# Substitutions in a minibinder against an HTH cro/C1-type domain

A proline at the start of a helix is the landmark of this site on the target, an HTH cro/C1-type domain-containing protein. Its ring and nearby alanines offer nonpolar surface among polar and positively charged neighbors.

Target sequence: MRKEEPNKALIARLNEVYARGITKADMARIAGVSPQAVNSWFKKGVISKKSALAIADAVGVSIAWLLGEDVGEKDGMKPDEQRLLELYRQLPEEEQQNMLRIVSLRLKELDELYAKYMGRRIKGDAE

Starting minibinder, 91 residues: SNVKNVEVVEVPVEDRNEEEDFYVPRRFIVRAEGKTYVAEIVIERLPSGSEKTYLMLLLDGKTVGMKELKGGPNPSLEEVTEVAKRLISRL

The predicted pose of the binder on its target:
Amino acid sequence: MRKEEPNKALIARLNEVYARGITKADMARIAGVSPQAVNSWFKKGVISKKSALAIADAVGVSIAWLLGEDVGEKDGMKPDEQRLLELYRQLPEEEQQNMLRIVSLRLKELDELYAKYMGRRIKGDAE
Amino acid sequence: SNVKNVEVVEVPVEDRNEEEDFYVPRRFIVRAEGKTYVAEIVIERLPSGSEKTYLMLLLDGKTVGMKELKGGPNPSLEEVTEVAKRLISRL
């Protein structure tokens, strides 16, 4: 979070977990924190990474989802990633391999372009 | 159980927050086996309208054990001691 604002998405996700029957007492036990810490999660919308991981693991959700990201609950995939995978799975196997090859070549070209610009920029700074 | 010489003393709770749906009205200091724990009576009011009471055992500010108290929020010192003993024995 870049600001002191409560993470409203986290609070909503904690309330979803709560509605599934994971009580606040369960959350304190699972995360190994005090009852006051759990109340702070719901009031202030803040949670440590350690506590978030513990809750996510116990509930069976991705930590990114719990923290309020727009991702799949179980897999943590963004909508465009999920769509890419859905489209990829519809391709014949030969076309899947071709797509992987094309993406790999593009990544290599971008890495080479980046290295070229970083090299040029470094020389320019020295000049 | 195996834990002997457990000492339990009730201490004041500075802010009980009884208006909340998850709060701590009572607190105890528990000394056992050279360690100092905190035992808290915790009340949770569920959305269903039911209310649950727990004894929660803390070590260094962290919950290390929990037991639902079916008899409600006013256990005797003896009951708190016995529940704390059982929780400590599981550690």
């Amino acid at each position: 979070m870049r600001k002191e604002e409560p993470n409203k998405a986290l609070i909503a996700r904690l309330n979803e977990v709560y509605a599934r029957g994971i009580t606040k007492a369960d959350m304190a036990r699972i995360a190994g924190v005090s009852p006051q810490a759990v109340n702070s999660w719901f009031k202030k919308g803040v949670i440590s990474k350690k506590s978030a991981l513990a809750i996510a693991d116990a509930v069976g959700v991705s930590i990114a989802w719990l923290l309020g990201e727009d991702v799949g609950e179980k897999d943590g995939m963004k909508p465009d990633e999920q769509r890419l995978l859905e489209l990829y799975r519809q391709l014949p196997e030969e076309e899947q391999q071709n797509m992987l090859r094309i993406v790999s070549l593009r990544l290599k070209e971008l890495d080479e372009l980046y290295a070229k610009y970083m090299g040029r920029r470094i020389k320019g700074d020295a000049e | 159980s195996n834990v002997k010489n457990v000492e339990v003393v009730e201490v004041p709770v500075e802010d009980r927050n009884e208006e909340e749906d998850f709060y701590v009205p009572r607190r105890f200091i528990v000394r056992a086996e050279g360690k100092t724990y905190v035992a808290e009576i915790v009340i949770e009011r569920l959305p269903s309208g039911s209310e649950k009471t727990y004894l929660m055992l803390l070590l260094d500010g962290k919950t290390v054990g929990m037991k639902e108290l079916k008899g409600g929020p006013n256990p005797s010192l003896e009951e708190v001691t016995e529940v704390a003993k059982r929780l400590i024995s599981r550690l």

All structures and binding outcomes here are computed, and none comes from an assay. Each candidate is made from the best design so far, the incumbent, and compared with it. Substitutions are always in the binder and come in groups, so explanations for individual positions are inferences.

## Candidate 1: F22Y, V24R, E44N

On strand 2, binder F22 lies against target K24, A25, V38 and the proline, P35, which binder V24 also touches. E44, on strand 3, hydrogen-bonds to the target backbone at K24 and A25.

Predicted affinity is far lower, and the starting design stays. No reliable pose emerges, but the shorter, neutral asparagine may be unable to replace glutamate's hydrogen bonds.

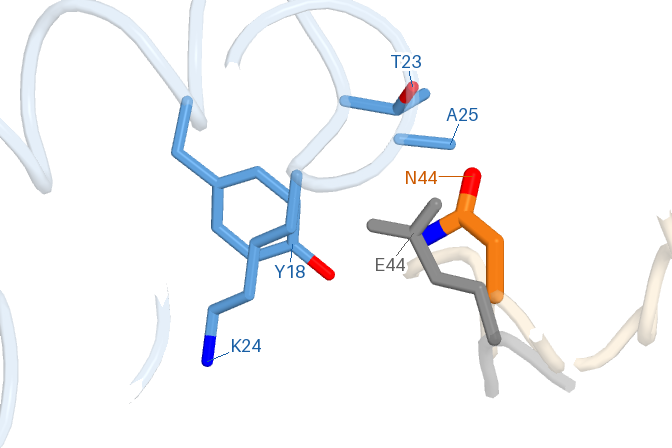
E44N laid onto the earlier pose, with the old side chain gray, the new one orange, and target Y18, T23, K24 and A25 blue. These views use one predicted model apiece and draw its polar contacts as dashes; some don't hold up in repeat predictions, and the text doesn't count them.

## Candidate 2: E20D, Y54F, M56F

Binder loop residue E20 forms a salt bridge with target K43. On strand 4, Y54 rests on target A25, while M56 only grazes A25, A28, R29 and P35.

This candidate is predicted to bind far better and becomes the incumbent. D20 keeps the salt bridge, F54 keeps the A25 contact, and F56 settles against target A25, A28 and P35, although binder V24 leaves P35. A broad ring plausibly covers these small nonpolar residues better than methionine does, but its contribution is not isolated.

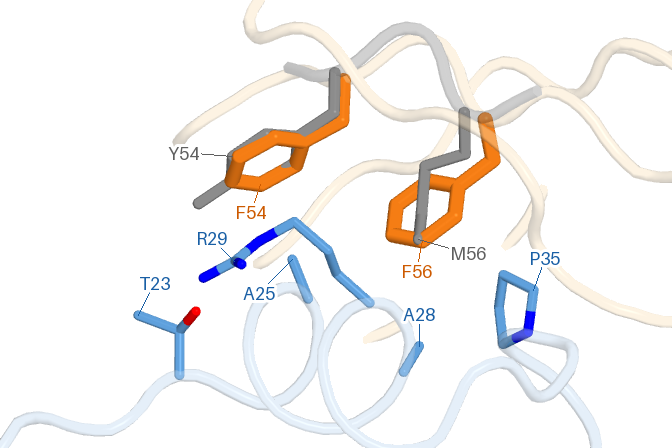
M56F and Y54F beside target A25, A28, R29 and P35.

## Candidate 3: D21V, R45S, L58H

In the binder, loop residue D21 pairs with target K24, R45 on strand 3 skims target Y18, and L58 on strand 4 contacts target S34.

The calculation strongly disfavors the set, so it is dropped. The pose is uncertain, though valine's inability to form a salt bridge is one possible cause.

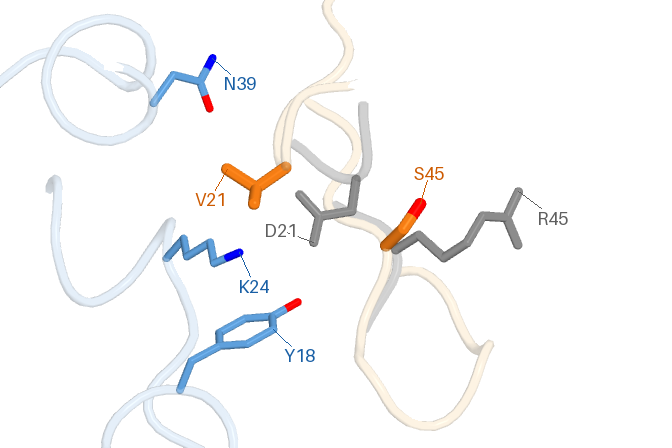
D21V and R45S with target Y18, K24 and N39.

## Candidate 4: F22L, P25V, V42Y

Binder F22 touches target K24, A25, P35, V38 and N39. Binder P25, also on strand 2, has no consistent partner, and V42 on strand 3 meets target P35.

Predicted affinity is higher, and all three substitutions carry forward. L22 retains target K24, A25 and P35 and the backbone hydrogen bond to N39, while Y42 sits on P35. Binder D20 gains packing and a hydrogen bond with N39, and D21 now lies against K24, though binder T63 loses a backbone hydrogen bond to target G32. The smaller leucine may let the acidic loop settle closer.

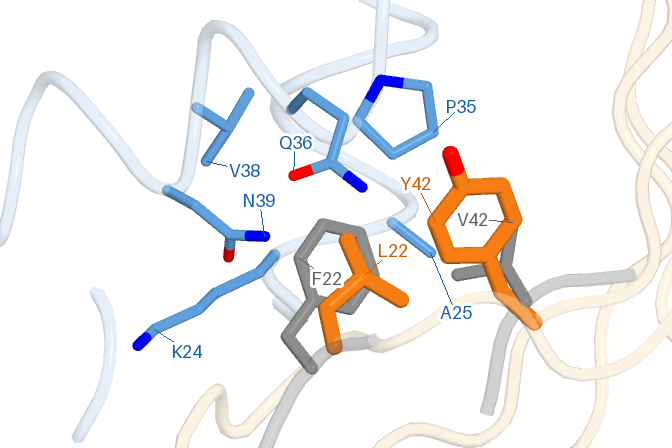
F22L and V42Y among target K24, A25, P35, V38 and N39.

## Candidate 5: Y42F, L46N, M66W

Binder Y42 covers target P35, L46 on strand 3 touches target T23, and M66 on strand 5 spans target A25 and R29.

The result is predicted to bind far worse, leaving the incumbent in place. F42 contacts P35 and Q36, but N46 loses T23 and W66 keeps only R29. Hydrogen bonds to target N39 and Y18 also disappear. Thinner coverage of T23 and A25 probably contributes.

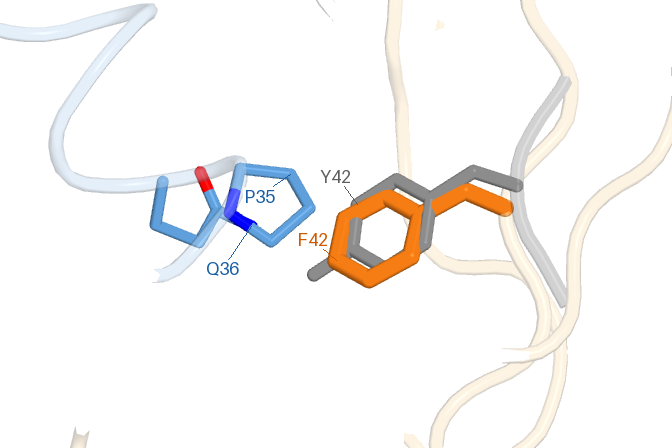
Y42F next to target P35 and Q36.

## Candidate 6: D20E, L22E, M66F

Binder D20 engages target N39 and K43, L22 nestles among target K24, A25 and P35, and M66 lies across A25 and R29.

Predicted affinity is much lower, with no dependable pose, and the incumbent stands. Glutamate at 20 reaches K43 in the starting design, so a likelier problem is the charge that E22 brings to a largely nonpolar spot.

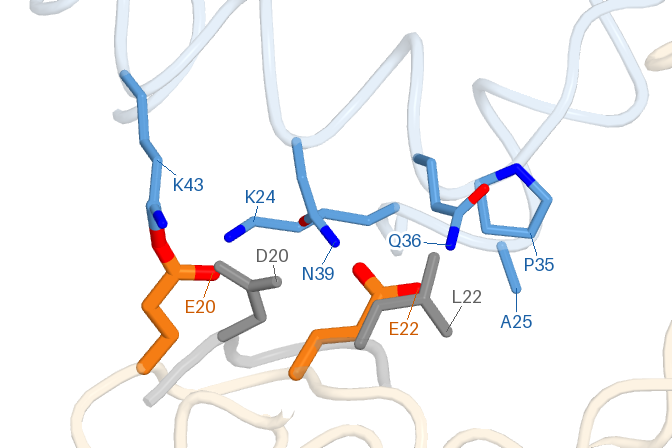
D20E and L22E near target K24, A25, P35, N39 and K43.

## Candidate 7: Y42H, E44W, R45F

All three sit on binder strand 3. Y42 touches target P35, E44 hydrogen-bonds to target Y18 and the backbone of K24 and A25, and R45 bonds to Y18 through its own backbone.

This combination is heavily disfavored by the calculation and discarded. Its placement is unresolved, but bulky tryptophan cannot accept hydrogen bonds as a carboxylate does, which may remove an anchor.

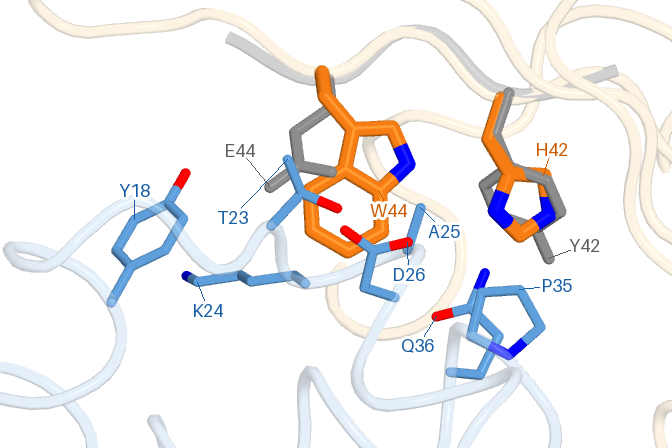
E44W and Y42H laid onto the earlier pose, with target Y18, K24, A25 and P35.

## Candidate 8: Y42M, L46V, T63M

Binder Y42 and L46 rest on target P35 and T23, respectively. T63, on strand 5, hydrogen-bonds to the backbone of target V33.

The incumbent holds, as this candidate is predicted to bind far worse. M42 still meets P35, V46 hardly reaches T23, and M63 trades the hydrogen bond for contact with target R29. That new packing seems a poor exchange for threonine's hydroxyl and leucine's reach.

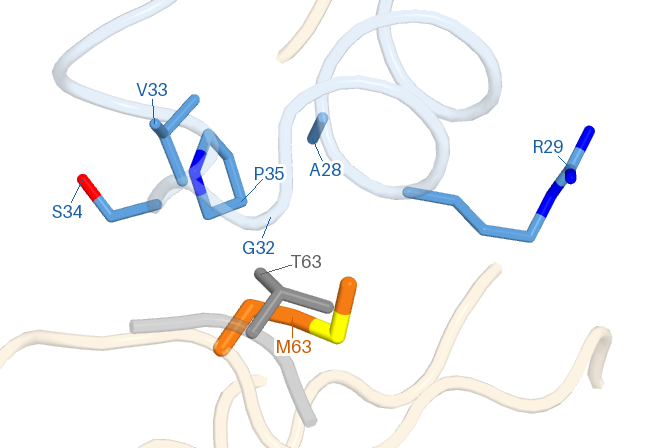
T63M alongside target R29, G32, V33 and S34.

## Candidate 9: L46K, F56N, L58Y

Binder L46 contacts target T23, F56 covers target A25, A28 and P35, and L58 leans on target S34.

Predicted affinity falls sharply, and nothing is kept. Without a trustworthy pose the cause is open, but small, polar asparagine is an unlikely match for the nonpolar patch under F56.

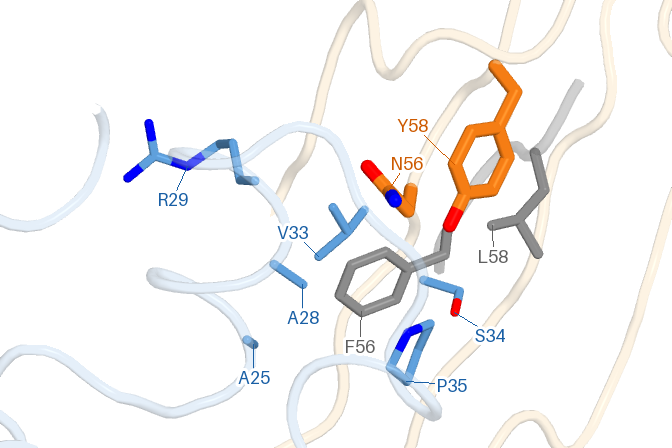
F56N and L58Y with target A25, A28, S34 and P35.

## Candidate 10: D20Q, F54M, M66Q

Binder D20 bonds to target N39 and pairs with K43. F54 and M66 share target A25, with M66 also reaching R29.

The calculation disfavors these changes by a wide margin, and they are dropped. Q20 preserves the N39 hydrogen bond but lacks the salt bridge, M54 only brushes A25, and Q66 retains just R29. Lost charge pairing and a less covered A25 could both matter.

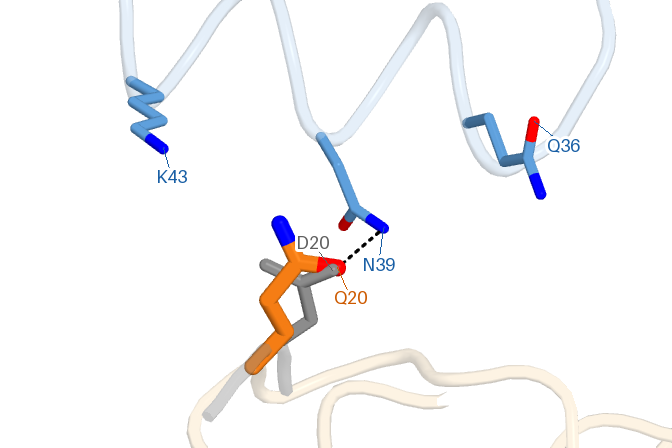
D20Q beside target Q36, N39 and K43.

## Candidate 11: L46K, F54M, M66V

In the incumbent, L46 meets target T23, F54 meets target A25, and M66 meets A25 and R29.

Predicted affinity is lower, so the incumbent remains. K46 and M54 make only glancing contact, and V66 touches R29 alone. Binder T63 regains its backbone bond to target G32, apparently too little to offset looser packing around T23 and A25.

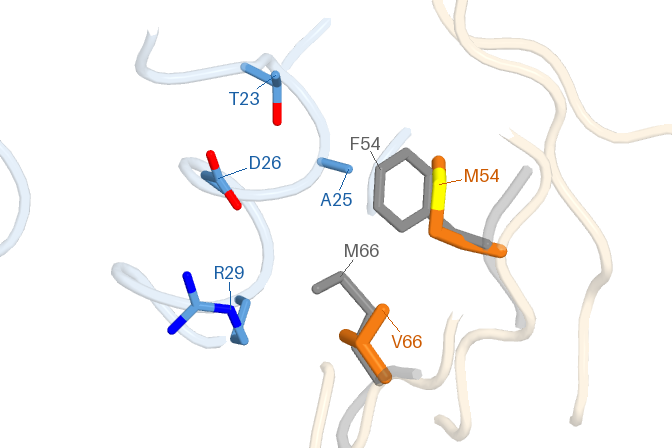
M66V and F54M near target T23, A25, D26 and R29.

## Candidate 12: D20L, P47R, M66L

Binder D20 holds target N39 and K43, loop residue P47 lies on target Y18, and M66 bridges target A25 and R29.

This version is predicted to bind much worse and is set aside. L66 keeps methionine's partners, and R47 keeps Y18 while adding a hydrogen bond to target N15. However, L20 merely touches N39, and binder L22, L46 and L58 lose target A25, T23 and S34, respectively. The missing polar bonds and packing likely outweigh the gain.

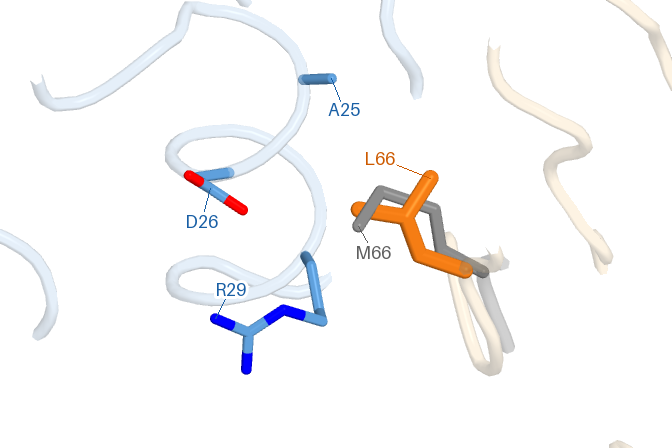
M66L with target A25, D26 and R29.

## Candidate 13: D20I, D21L, F54L

The binder's D20 and D21 form salt bridges with target K43 and K24, respectively, while F54 sits on target A25.

Far lower predicted affinity leaves the incumbent unchanged. I20 scarcely meets target N39, L21 contacts target Y18 instead of K24, and L54 stays on A25. Removing the loop's charge pairing with the lysines is the simplest explanation.

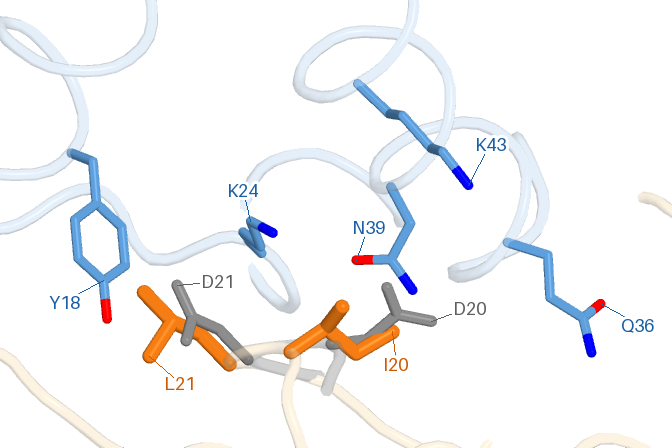
D21L and D20I among target Y18, K24, N39 and K43.

## Candidate 14: D21M, L22Y, K62L

Binder D21 pairs with target K24, L22 fits against K24, A25 and P35, and K62 on strand 5 grazes target G32.

The set is strongly disfavored by the calculation and goes no further. No convincing pose is available to explain why. Methionine forfeits the salt bridge, and tyrosine may crowd the space that leucine fills.

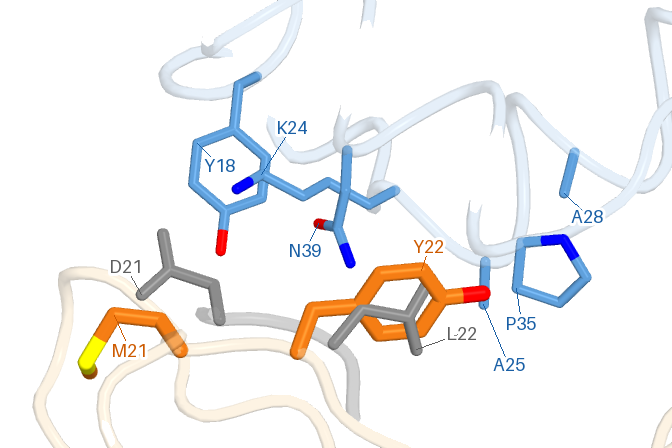
L22Y and D21M beside target Y18, K24, A25 and P35.

## Candidate 15: L22F, V24F, L58P

Binder L22 contacts target K24, A25 and P35, binder V24 just reaches target Q36, and L58 touches target S34.

The candidate is predicted to bind far worse and is not retained. Its pose is uncertain. Phenylalanine at 22 is tolerated in earlier incumbents, so suspicion falls more on P58, which lacks the backbone NH used in strand pairing, or on the added bulk of F24.

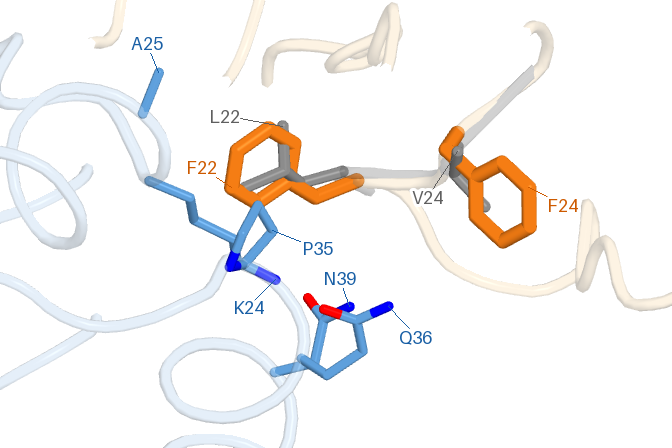
L22F and V24F near target K24, A25, P35 and Q36.

## Candidate 16: D20Y, F56Y, T63V

Binder D20 bonds with target N39 and K43, F56 lies over target A25, A28 and P35, and T63 bonds to the target backbone at V33.

Predicted affinity is much lower, and the incumbent stays. Y56 keeps the ring's contacts and adds a hydrogen bond to the A25 backbone. Y20 and V63 still touch the same partners but lose their polar bonds, which may cost more than Y56 adds.

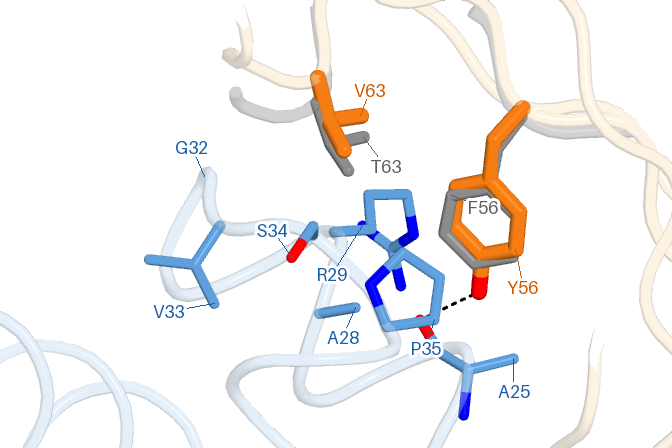
F56Y and T63V with target A25, A28, V33 and P35.

## Candidate 17: D21A, F54H, K62I

Binder D21 makes a salt bridge with target K24, F54 rests on target A25, and K62 lightly contacts target G32.

The calculation strongly disfavors this candidate, so it is not adopted. Each new side chain keeps the same neighbor, but A21 cannot pair charges, and binder E44 loses its hold on target Y18 and T23. A weakened polar network around K24 is a plausible cause.

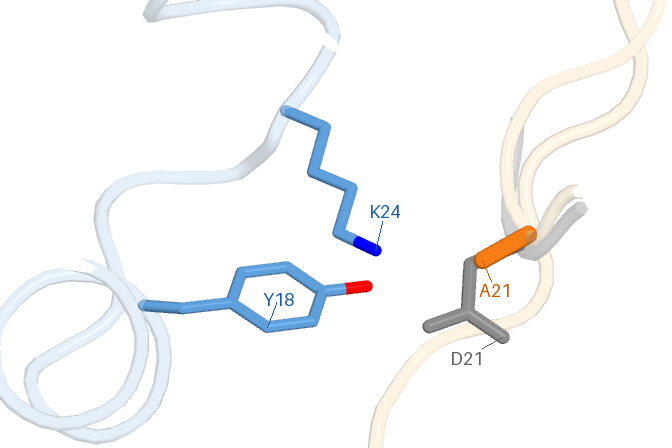
D21A next to target Y18 and K24.

## The resulting design

Candidate 4 is the overall best. It carries E20D, F22L, P25V, V42Y, Y54F and M56F, and is predicted to bind far better than the start.

Final sequence: SNVKNVEVVEVPVEDRNEEDDLYVVRRFIVRAEGKTYVAEIYIERLPSGSEKTFLFLLLDGKTVGMKELKGGPNPSLEEVTEVAKRLISRL

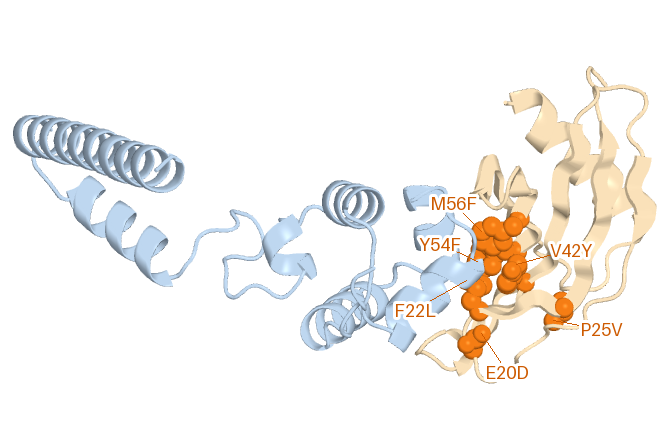
The whole final complex, with the target pale blue, the binder pale orange, and side chains that differ from the start as orange spheres.

## What this target wants from a binder

The predictions favor a nonpolar cover over target A25, A28 and P35. In the binder, that means phenylalanines at 54 and 56, leucine at 22, tyrosine's ring at 42 and flexible methionine at 66. Binder L46, P47 and L58 extend the packing to target T23, Y18 and S34, respectively.

Around this center, the predictions favor acids and hydrogen-bonding groups: D20 for target N39 and K43, D21 for target K24, E44 for target Y18 and the backbone of K24 and A25, and T63 for the target backbone at V33.

They disfavor combinations that neutralize those acids, put strongly polar groups in the center, loosen the packing on target T23 and A25, or place proline in strand 4. An added contact brings no predicted benefit in candidates that also give up these interactions.